The surface this nanobody covers is a helix, a neighbouring strand and the two chain ends of its target, the small ribosomal subunit protein uS10c. Every structure and every effect on binding that we discuss is computed, with nothing measured at the bench.

Here is the target: MKIRLQIKAYDYRLMNQVCDKICSIVTLTNANLKGPVPLPTRRKIYCVLRSPHVNKDAREHFEIKTYKRLIDIQNSSLQTIDSLKQLNLPAGIDLCVNFI

And here is the starting binder: QVQLQESGGGLVQPGGSLRLSCAASGLTDRIEVEGWFRQAPGKEREFVAMIVVRYGTTDYADSVKGRFTISRDNGKNTVYLQMDSLKPEDTAVYYCAAIYNAGPTNSISNFGSSWGQGTQVTVSS

Structure prediction before any mutation:
């Protein structure tokens, strides 16, 4: 059975920590891991005014980055799935699962 | 939630055949994976077979490959385990299991699992 994981995070260091945890679980359950493969970073830029009386040249910009990684797990078992479900993910991580 | 009910267990001689059934109810349209596990006395529960509902992809434990066949009737929401060439080592309580997505996305937090109560299979001469 092949499982495809997509991990999304707003923090690169947190992304690396979670990927390391996933790799450890996969190894401990004797499954085969492919990746992690970086996917394109998603960036959204927002323009806001600092005060109600400033002109447009005084606007602030901020950026939200969404980091994405893809991990494929081959020869997985329901034990591998159960272990991944028990993983305590910190806030700011989204782990999406597809069964192939 | 998904509820699972096994049936079809019993006593059979070595070399014989048996067919287990697992009927699902509840959120049956949300089921992603169904499978079979077994637990022999004094042993840990072990994987037997599974099927990915969307694609029909199957997988088996090495100990049962070529002897056991998993299949699913999508219209009845029922999974079958056809067990052929049974051995005394196959004696165990067989459990049906399912993984389902109860939420709007495929985030892992939306997935749940369900287990049946088990059915006894005894292979003895």
């Amino acid at each position: 059975m092949k499982i495809r994981l997509q991990i999304k995070a707003y923090d690169y260091r947190l992304m690396n920590q979670v990927c390391d945890k996933i790799c450890s679980i996969v190894t401990l359950t004797n499954a085969n891991l492919k990746g992690p493969v970086p996917l394109p970073t998603r960036r959204k830029i927002y323009c806001v005014l600092r005060s109600p009386h400033v002109n447009k040249d005084a606007r602030e910009h901020f950026e939200i980055k969404t980091y994405k990684r893809l991990i494929d797990i081959q020869n997985s078992s329901l034990q591998t799935i159960d272990s991944l479900k028990q993983l305590n993910l910190p806030a700011g991580i989204d782990l999406c699962v597809n069964f192939i | 939630q998904v509820q699972l009910q096994e049936s079809g267990g019993g006593l059979v001689q070595p070399g014989g055949s048996l067919r287990l059934s697992c009927a699902a109810s509840g959120l049956t349209d949300r089921i992603e994976v169904e499978g079979w596990f077994r637990q022999a006395p004094g042993k840990e529960r072990e994987f037997v077979a599974m099927i990915v509902v969307r694609y029909g992809t199957t997988d088996y434990a090495d100990s049962v490959k070529g002897r056991f066949t998993i299949s699913r009737d999508n219209g009845k929401n029922t999974v079958y385990l056809q067990m052929d060439s049974l051995k005394p080592e196959d004696t165990a309580v067989y459990y049906c299991a399912a993984i389902y997505n109860a939420g709007p996305t495929n985030s892992i937090s939306n997935f749940g699992s369900s287990w049946g109560q088990g059915t006894q299979v005894t292979v003895s001469s």

The binder's CDR3 lies against the target's helix, around L78 to K85, and its strand, D94 to F99. CDR1 and CDR2 gather around target M1, F99 and I100. Changes are always to the binder, and each design is built on and compared with the best so far, the incumbent.

With Y55E+I99L+F111Y, the binder is predicted to hold the target less firmly. The original side chains touch target L78, I81, V97, F99 and I100, all hydrophobic. Added polarity may suit them poorly, but the variant has no reliable placement to inspect.

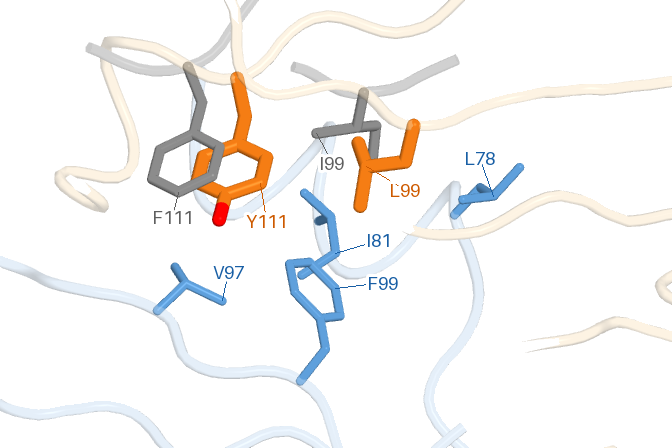
I99L+F111Y beside target L78, I81, V97 and F99, with old side chains gray, new ones orange and target residues blue. Here and below, any dashes link polar atoms that lie close in one sampled model; the discussion ignores those that don't recur across predictions.

S107R+I108V+G112E may render the binder far less potent in predicted binding. In the incumbent, S107 hydrogen-bonds to target D94, while I108 nestles among target L84, K85, L95 and V97. The variant's position is uncertain, so contacts cannot explain the loss.

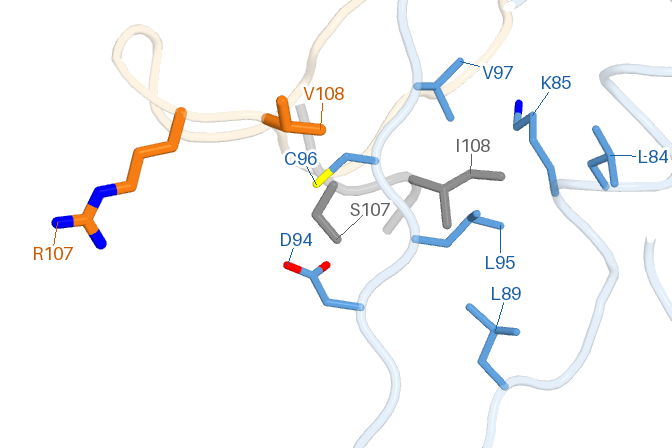
S107R+I108V laid onto the incumbent's pose, near target L84, K85, D94, L95 and V97.

The forecast for T57R+A102S is little change in affinity. Binder R57 rests on target I100 but approaches the like charge of target K2, and these effects may cancel. Binder position 102 makes no lasting contact either way.

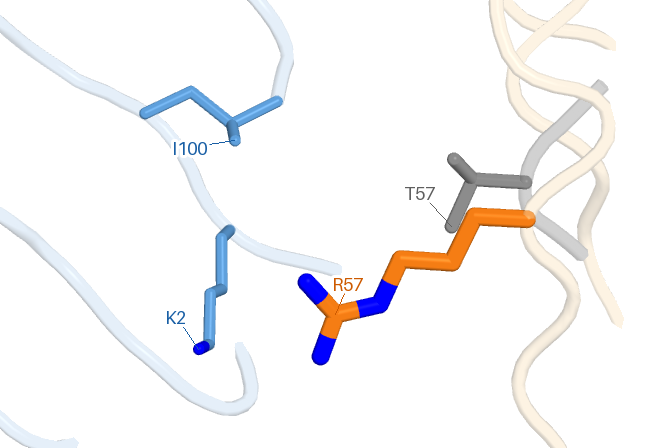
T57R beside target K2 and I100.

Once Y55N+G112E is introduced, modelled binding is about as tight as before. Binder E112 gains a salt bridge to target K85, while N55 largely gives up the tyrosine's contact with target I100. Perhaps one offsets the other; neither is kept.

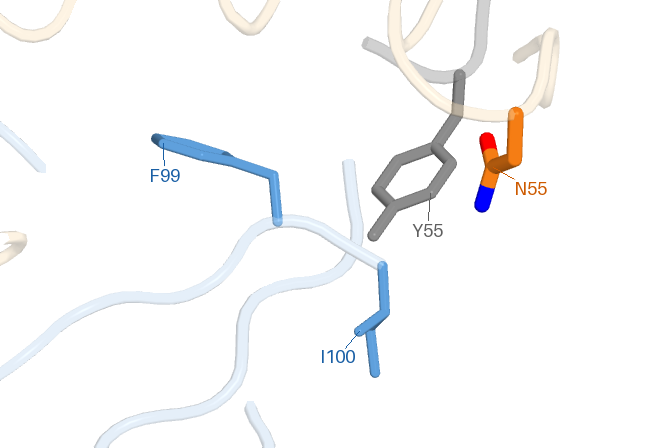
Y55N beside target F99 and I100.

Probably, I99W+I108V+S113Y leaves the binder much less tightly bound, by the prediction. Both isoleucines sit against hydrophobic target residues, I99 against L78, I81 and F99. Tryptophan may be too bulky there, though without a dependable structure we cannot assign blame.

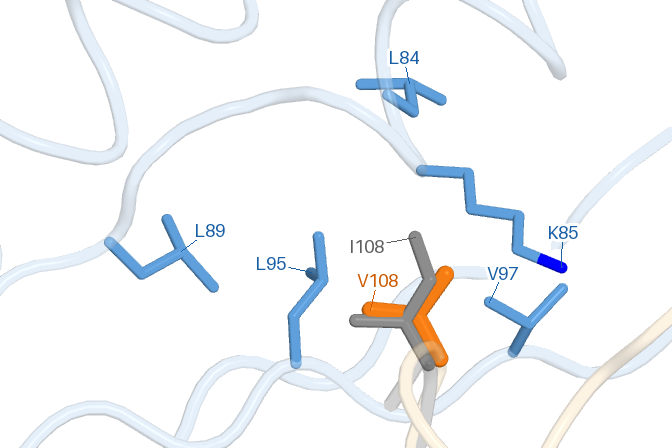
I108V among target L84, K85, L89, L95 and V97.

With V33D+I108R, the binder is expected to hold the target far less firmly. Binder V33 normally touches target M1, L78 and F99, and I108 occupies the hydrophobic patch between helix and strand. No clear pose emerges, plausibly because burying charges in either place is costly.

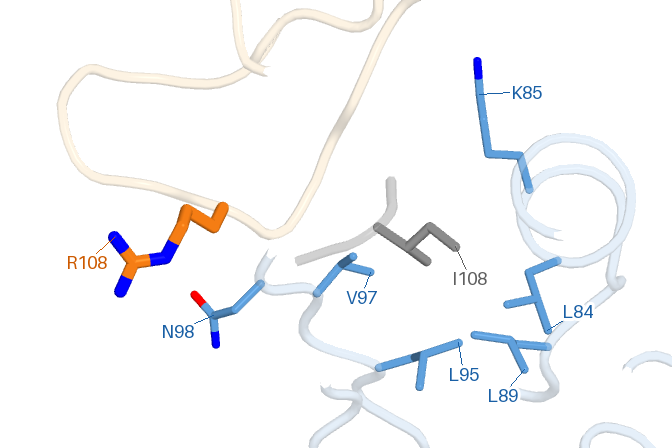
I108R overlaid on the incumbent's pose, among target L84, K85, L95 and V97.

V52I+Y55L+S107L may leave predicted binding about as potent as the incumbent's. Binder I52 and L55 preserve contacts with target F99 and I100. L107 trades its predecessor's hydrogen bond for packing against target D94 and C96, and binder S113 picks up a hydrogen bond to target D82. The trade appears even.

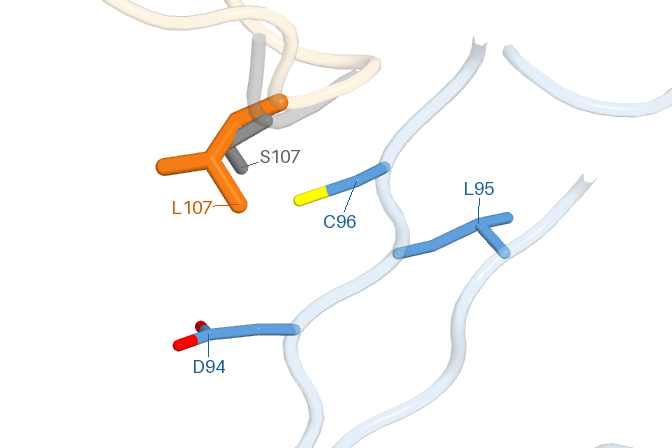
S107L beside target D94, L95 and C96.

The forecast for M50K+N106M+S107W is a large loss of affinity. In the incumbent, M50 touches target M1, and N106 and S107 hydrogen-bond along the target strand at V97, N98 and D94. The variant cannot be placed reliably; losing those polar side chains or putting charge beside a methionine could each hurt.

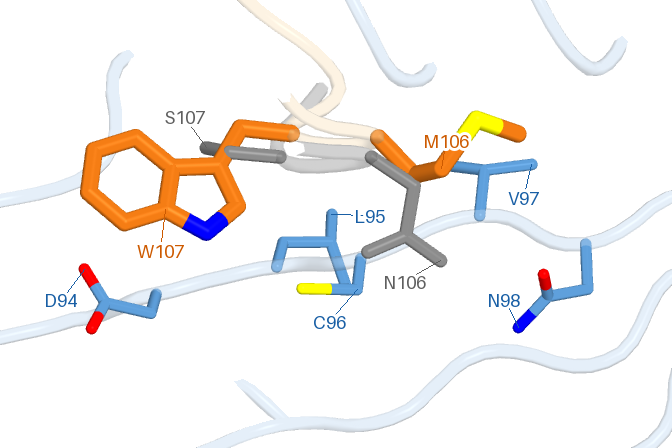
N106M+S107W along target D94 to N98.

Once V52I+I108M is introduced, the binder becomes far weaker in the model, with no settled pose. V52I has already been tolerated alongside other changes, so suspicion falls on I108M. A long, flexible methionine may fit between target L84, L95 and V97 less well than branched isoleucine.

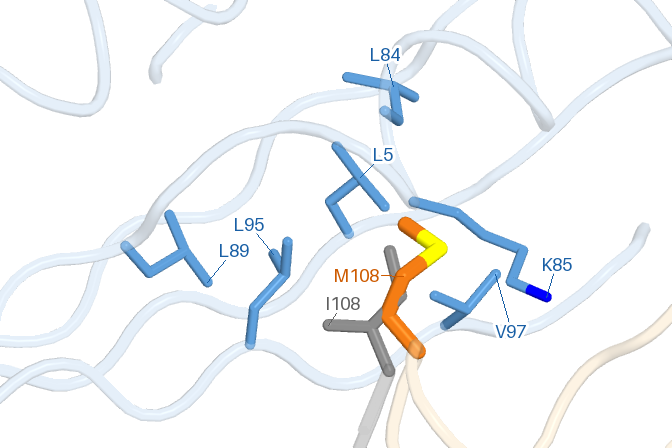
I108M among target L5, L84, K85, L95 and V97.

Probably, V52I+D59S+G112N leaves computed binding about as tight. Binder S59 loses the aspartate's hydrogen bond to the backbone of target M1. Meanwhile I52 reaches target I100, N112 hydrogen-bonds to target K85, and binder W115 meets target L78, perhaps compensating. The starting design is still our incumbent.

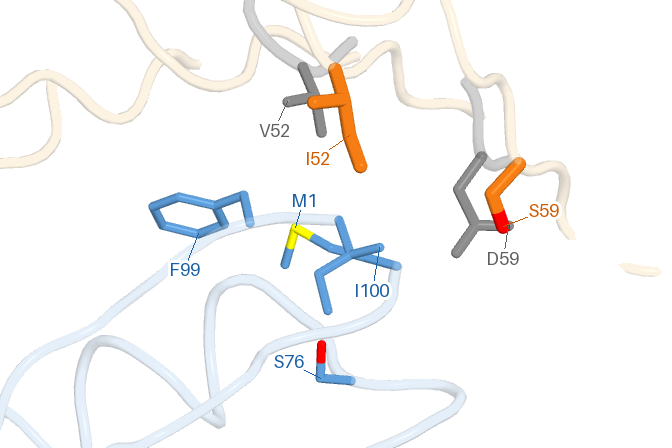
V52I+D59S near target M1, S76, F99 and I100.

With S107N+G112E, the binder is predicted to hold the target more firmly, and this design becomes the incumbent. N107 retains the hydrogen bond to target D94, and E112 forms a salt bridge with target K85, which glycine only grazed. That bridge is a plausible contributor, although it brought no net gain alongside Y55N.

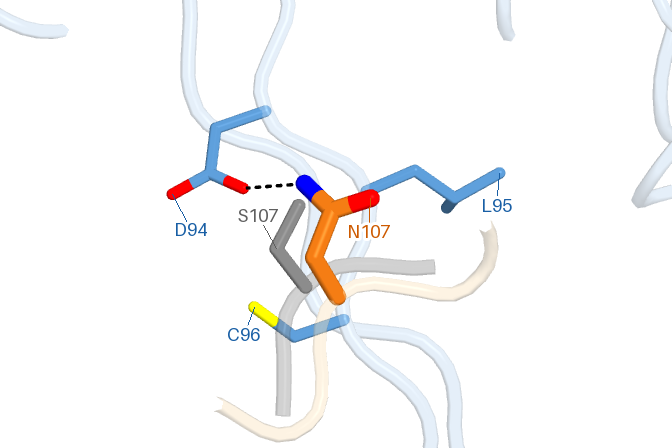
S107N beside target D94, L95 and C96.

I108V+F111L+S113N may render the binder more potent in predicted binding, and all three carry forward. V108 keeps the isoleucine's contacts, including the backbone hydrogen bond with target L95. L111 keeps target K85 and F99 and adds V97, while N113 turns a glancing contact with target D82 into a hydrogen bond. So valine can serve at 108, despite appearing in two earlier losses.

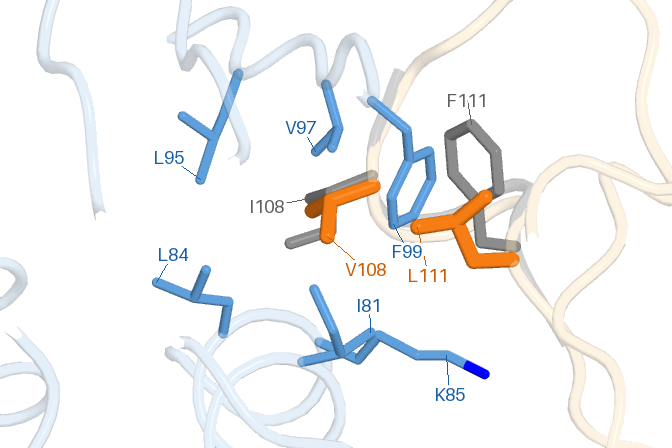
I108V+F111L among target I81, L84, K85, L95, V97 and F99.

The forecast for N107R+N113F is a gain in affinity, giving us a new incumbent. R107 lies against target D94 and replaces a hydrogen bond with a salt bridge. F113 gives up the hydrogen bond to target D82 and instead covers target L78, I81 and D82. Charge pairing and hydrophobic burial may both help. Notice that the binder now carries R107, V108 and E112, the very combination that fared so badly on the starting design. Their effect apparently depends on the residues at 111 and 113.

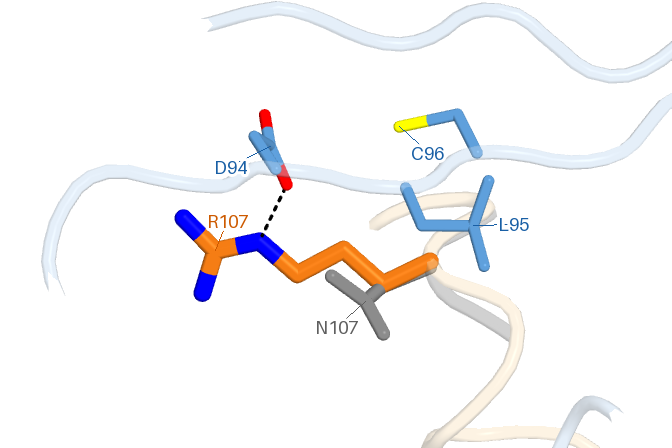
N107R beside target D94, L95 and C96.

Once V52D+Y55M+N106I is introduced, modelled binding becomes far weaker, and the pose is uncertain. Binder V52 and Y55 had covered target F99 and I100 between them, an unwelcoming spot for aspartate. Isoleucine at 106 also cannot reproduce asparagine's side-chain hydrogen bonds. Either could contribute.

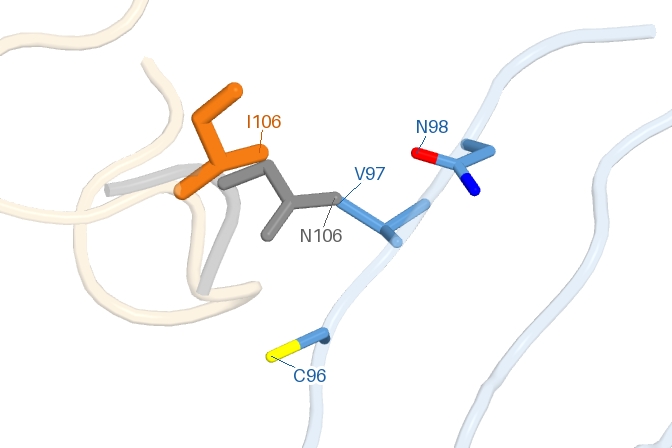
N106I beside target C96, V97 and N98.

Probably, V33F+N106G leaves the binder much less tightly bound in the model. F33 retains target M1 and F99 and adds L78. G106 keeps the backbone pairing with target V97 but loses the side-chain hydrogen bonds to target V97 and N98, along with the contact on C96. That points toward position 106, without isolating it.

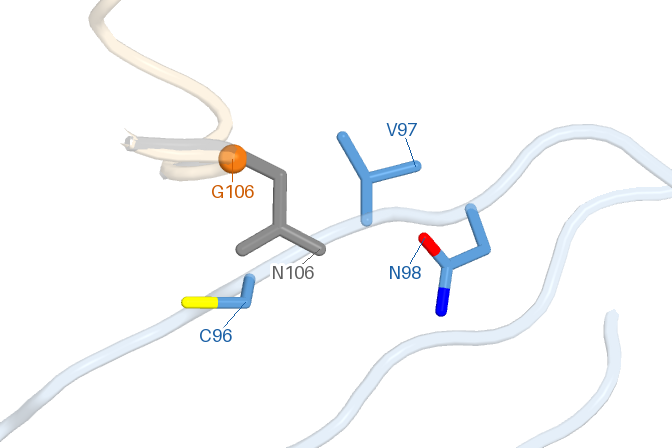
N106G beside target C96, V97 and N98.

With I99A+R107E+V108P, the binder is expected to hold the target far less firmly. Lacking a trustworthy pose, we reason from the incumbent. Alanine shrinks the side chain facing target M1, L78 and F99, and glutamate puts like charge beside target D94. Proline has no amide hydrogen and could disrupt backbone pairing with target L95.

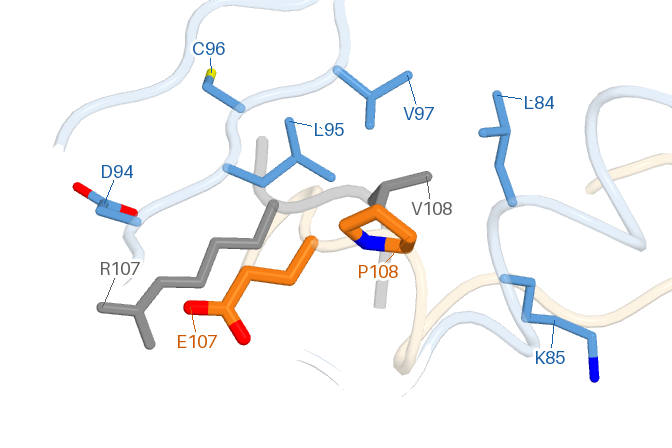
R107E+V108P near target L84, K85, D94, L95 and V97.

T57V+N106F+S109E may render the binder less potent in predicted binding. F106, like glycine, retains only the backbone pairing with target V97, and binder V52 loses touch with target I100. Binder positions 57 and 109 have little contact before or after, so the missing asparagine is again the likeliest cause.

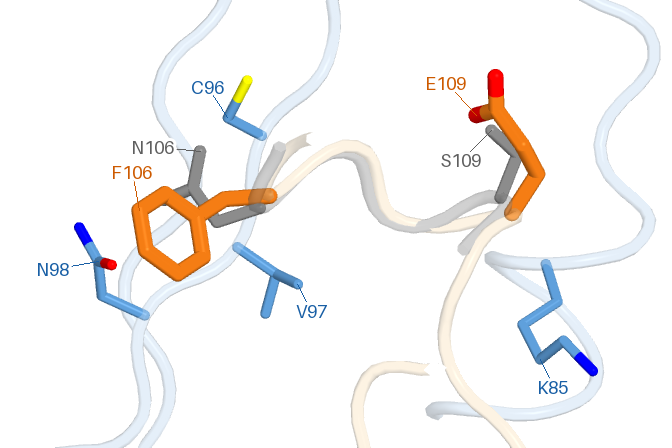
N106F+S109E near target K85, C96, V97 and N98.

The forecast for E32I+S109I is a large loss of affinity. Binder I32 still rests on target F99, and I109, like serine, only brushes target K85. Binder V33 loses its contact with target M1, but the contacts hardly explain so large a drop.

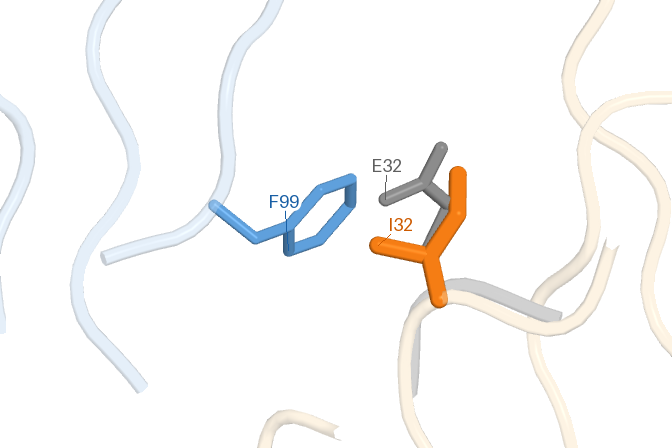
E32I beside target F99.

The best design overall is therefore the start plus S107R+I108V+F111L+G112E+S113F, all in CDR3. It is predicted to bind far better than the start, with a confidently modelled interface.

Its sequence is: QVQLQESGGGLVQPGGSLRLSCAASGLTDRIEVEGWFRQAPGKEREFVAMIVVRYGTTDYADSVKGRFTISRDNGKNTVYLQMDSLKPEDTAVYYCAAIYNAGPTNRVSNLEFSWGQGTQVTVSS

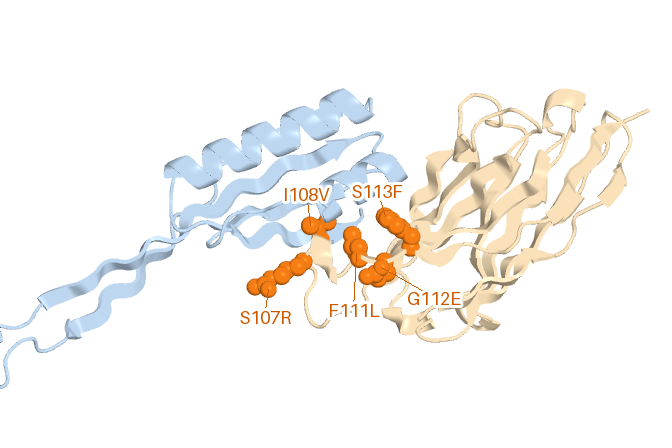
The final complex, with the target pale blue, the binder pale orange and the side chains that differ from the start as orange spheres.

So what does this target want? Along its strand, the predictions favor asparagine at binder 106, hydrogen-bonding to target V97 and N98. They favor a compact, branched valine or isoleucine at binder 108, with its backbone paired to target L95. Around these they favor complementary charges, binder R107 against target D94 and binder E112 against target K85. Hydrophobic binder residues I99, L111 and F113 cover target L78, I81, V97 and F99, while binder V33, M50 and V52 cover the chain ends. The gains come in combinations, so treat these preferences as a set.

Designs that replace binder N106, put methionine, arginine or proline at 108, or bring charge to 33, 50 or 52 all fare worse in the predictions, as do those that replace I99 or E32, though always with other changes present. Avoid those moves, keep the hydrophobic centre snug, and place charges where the target offers an opposite one.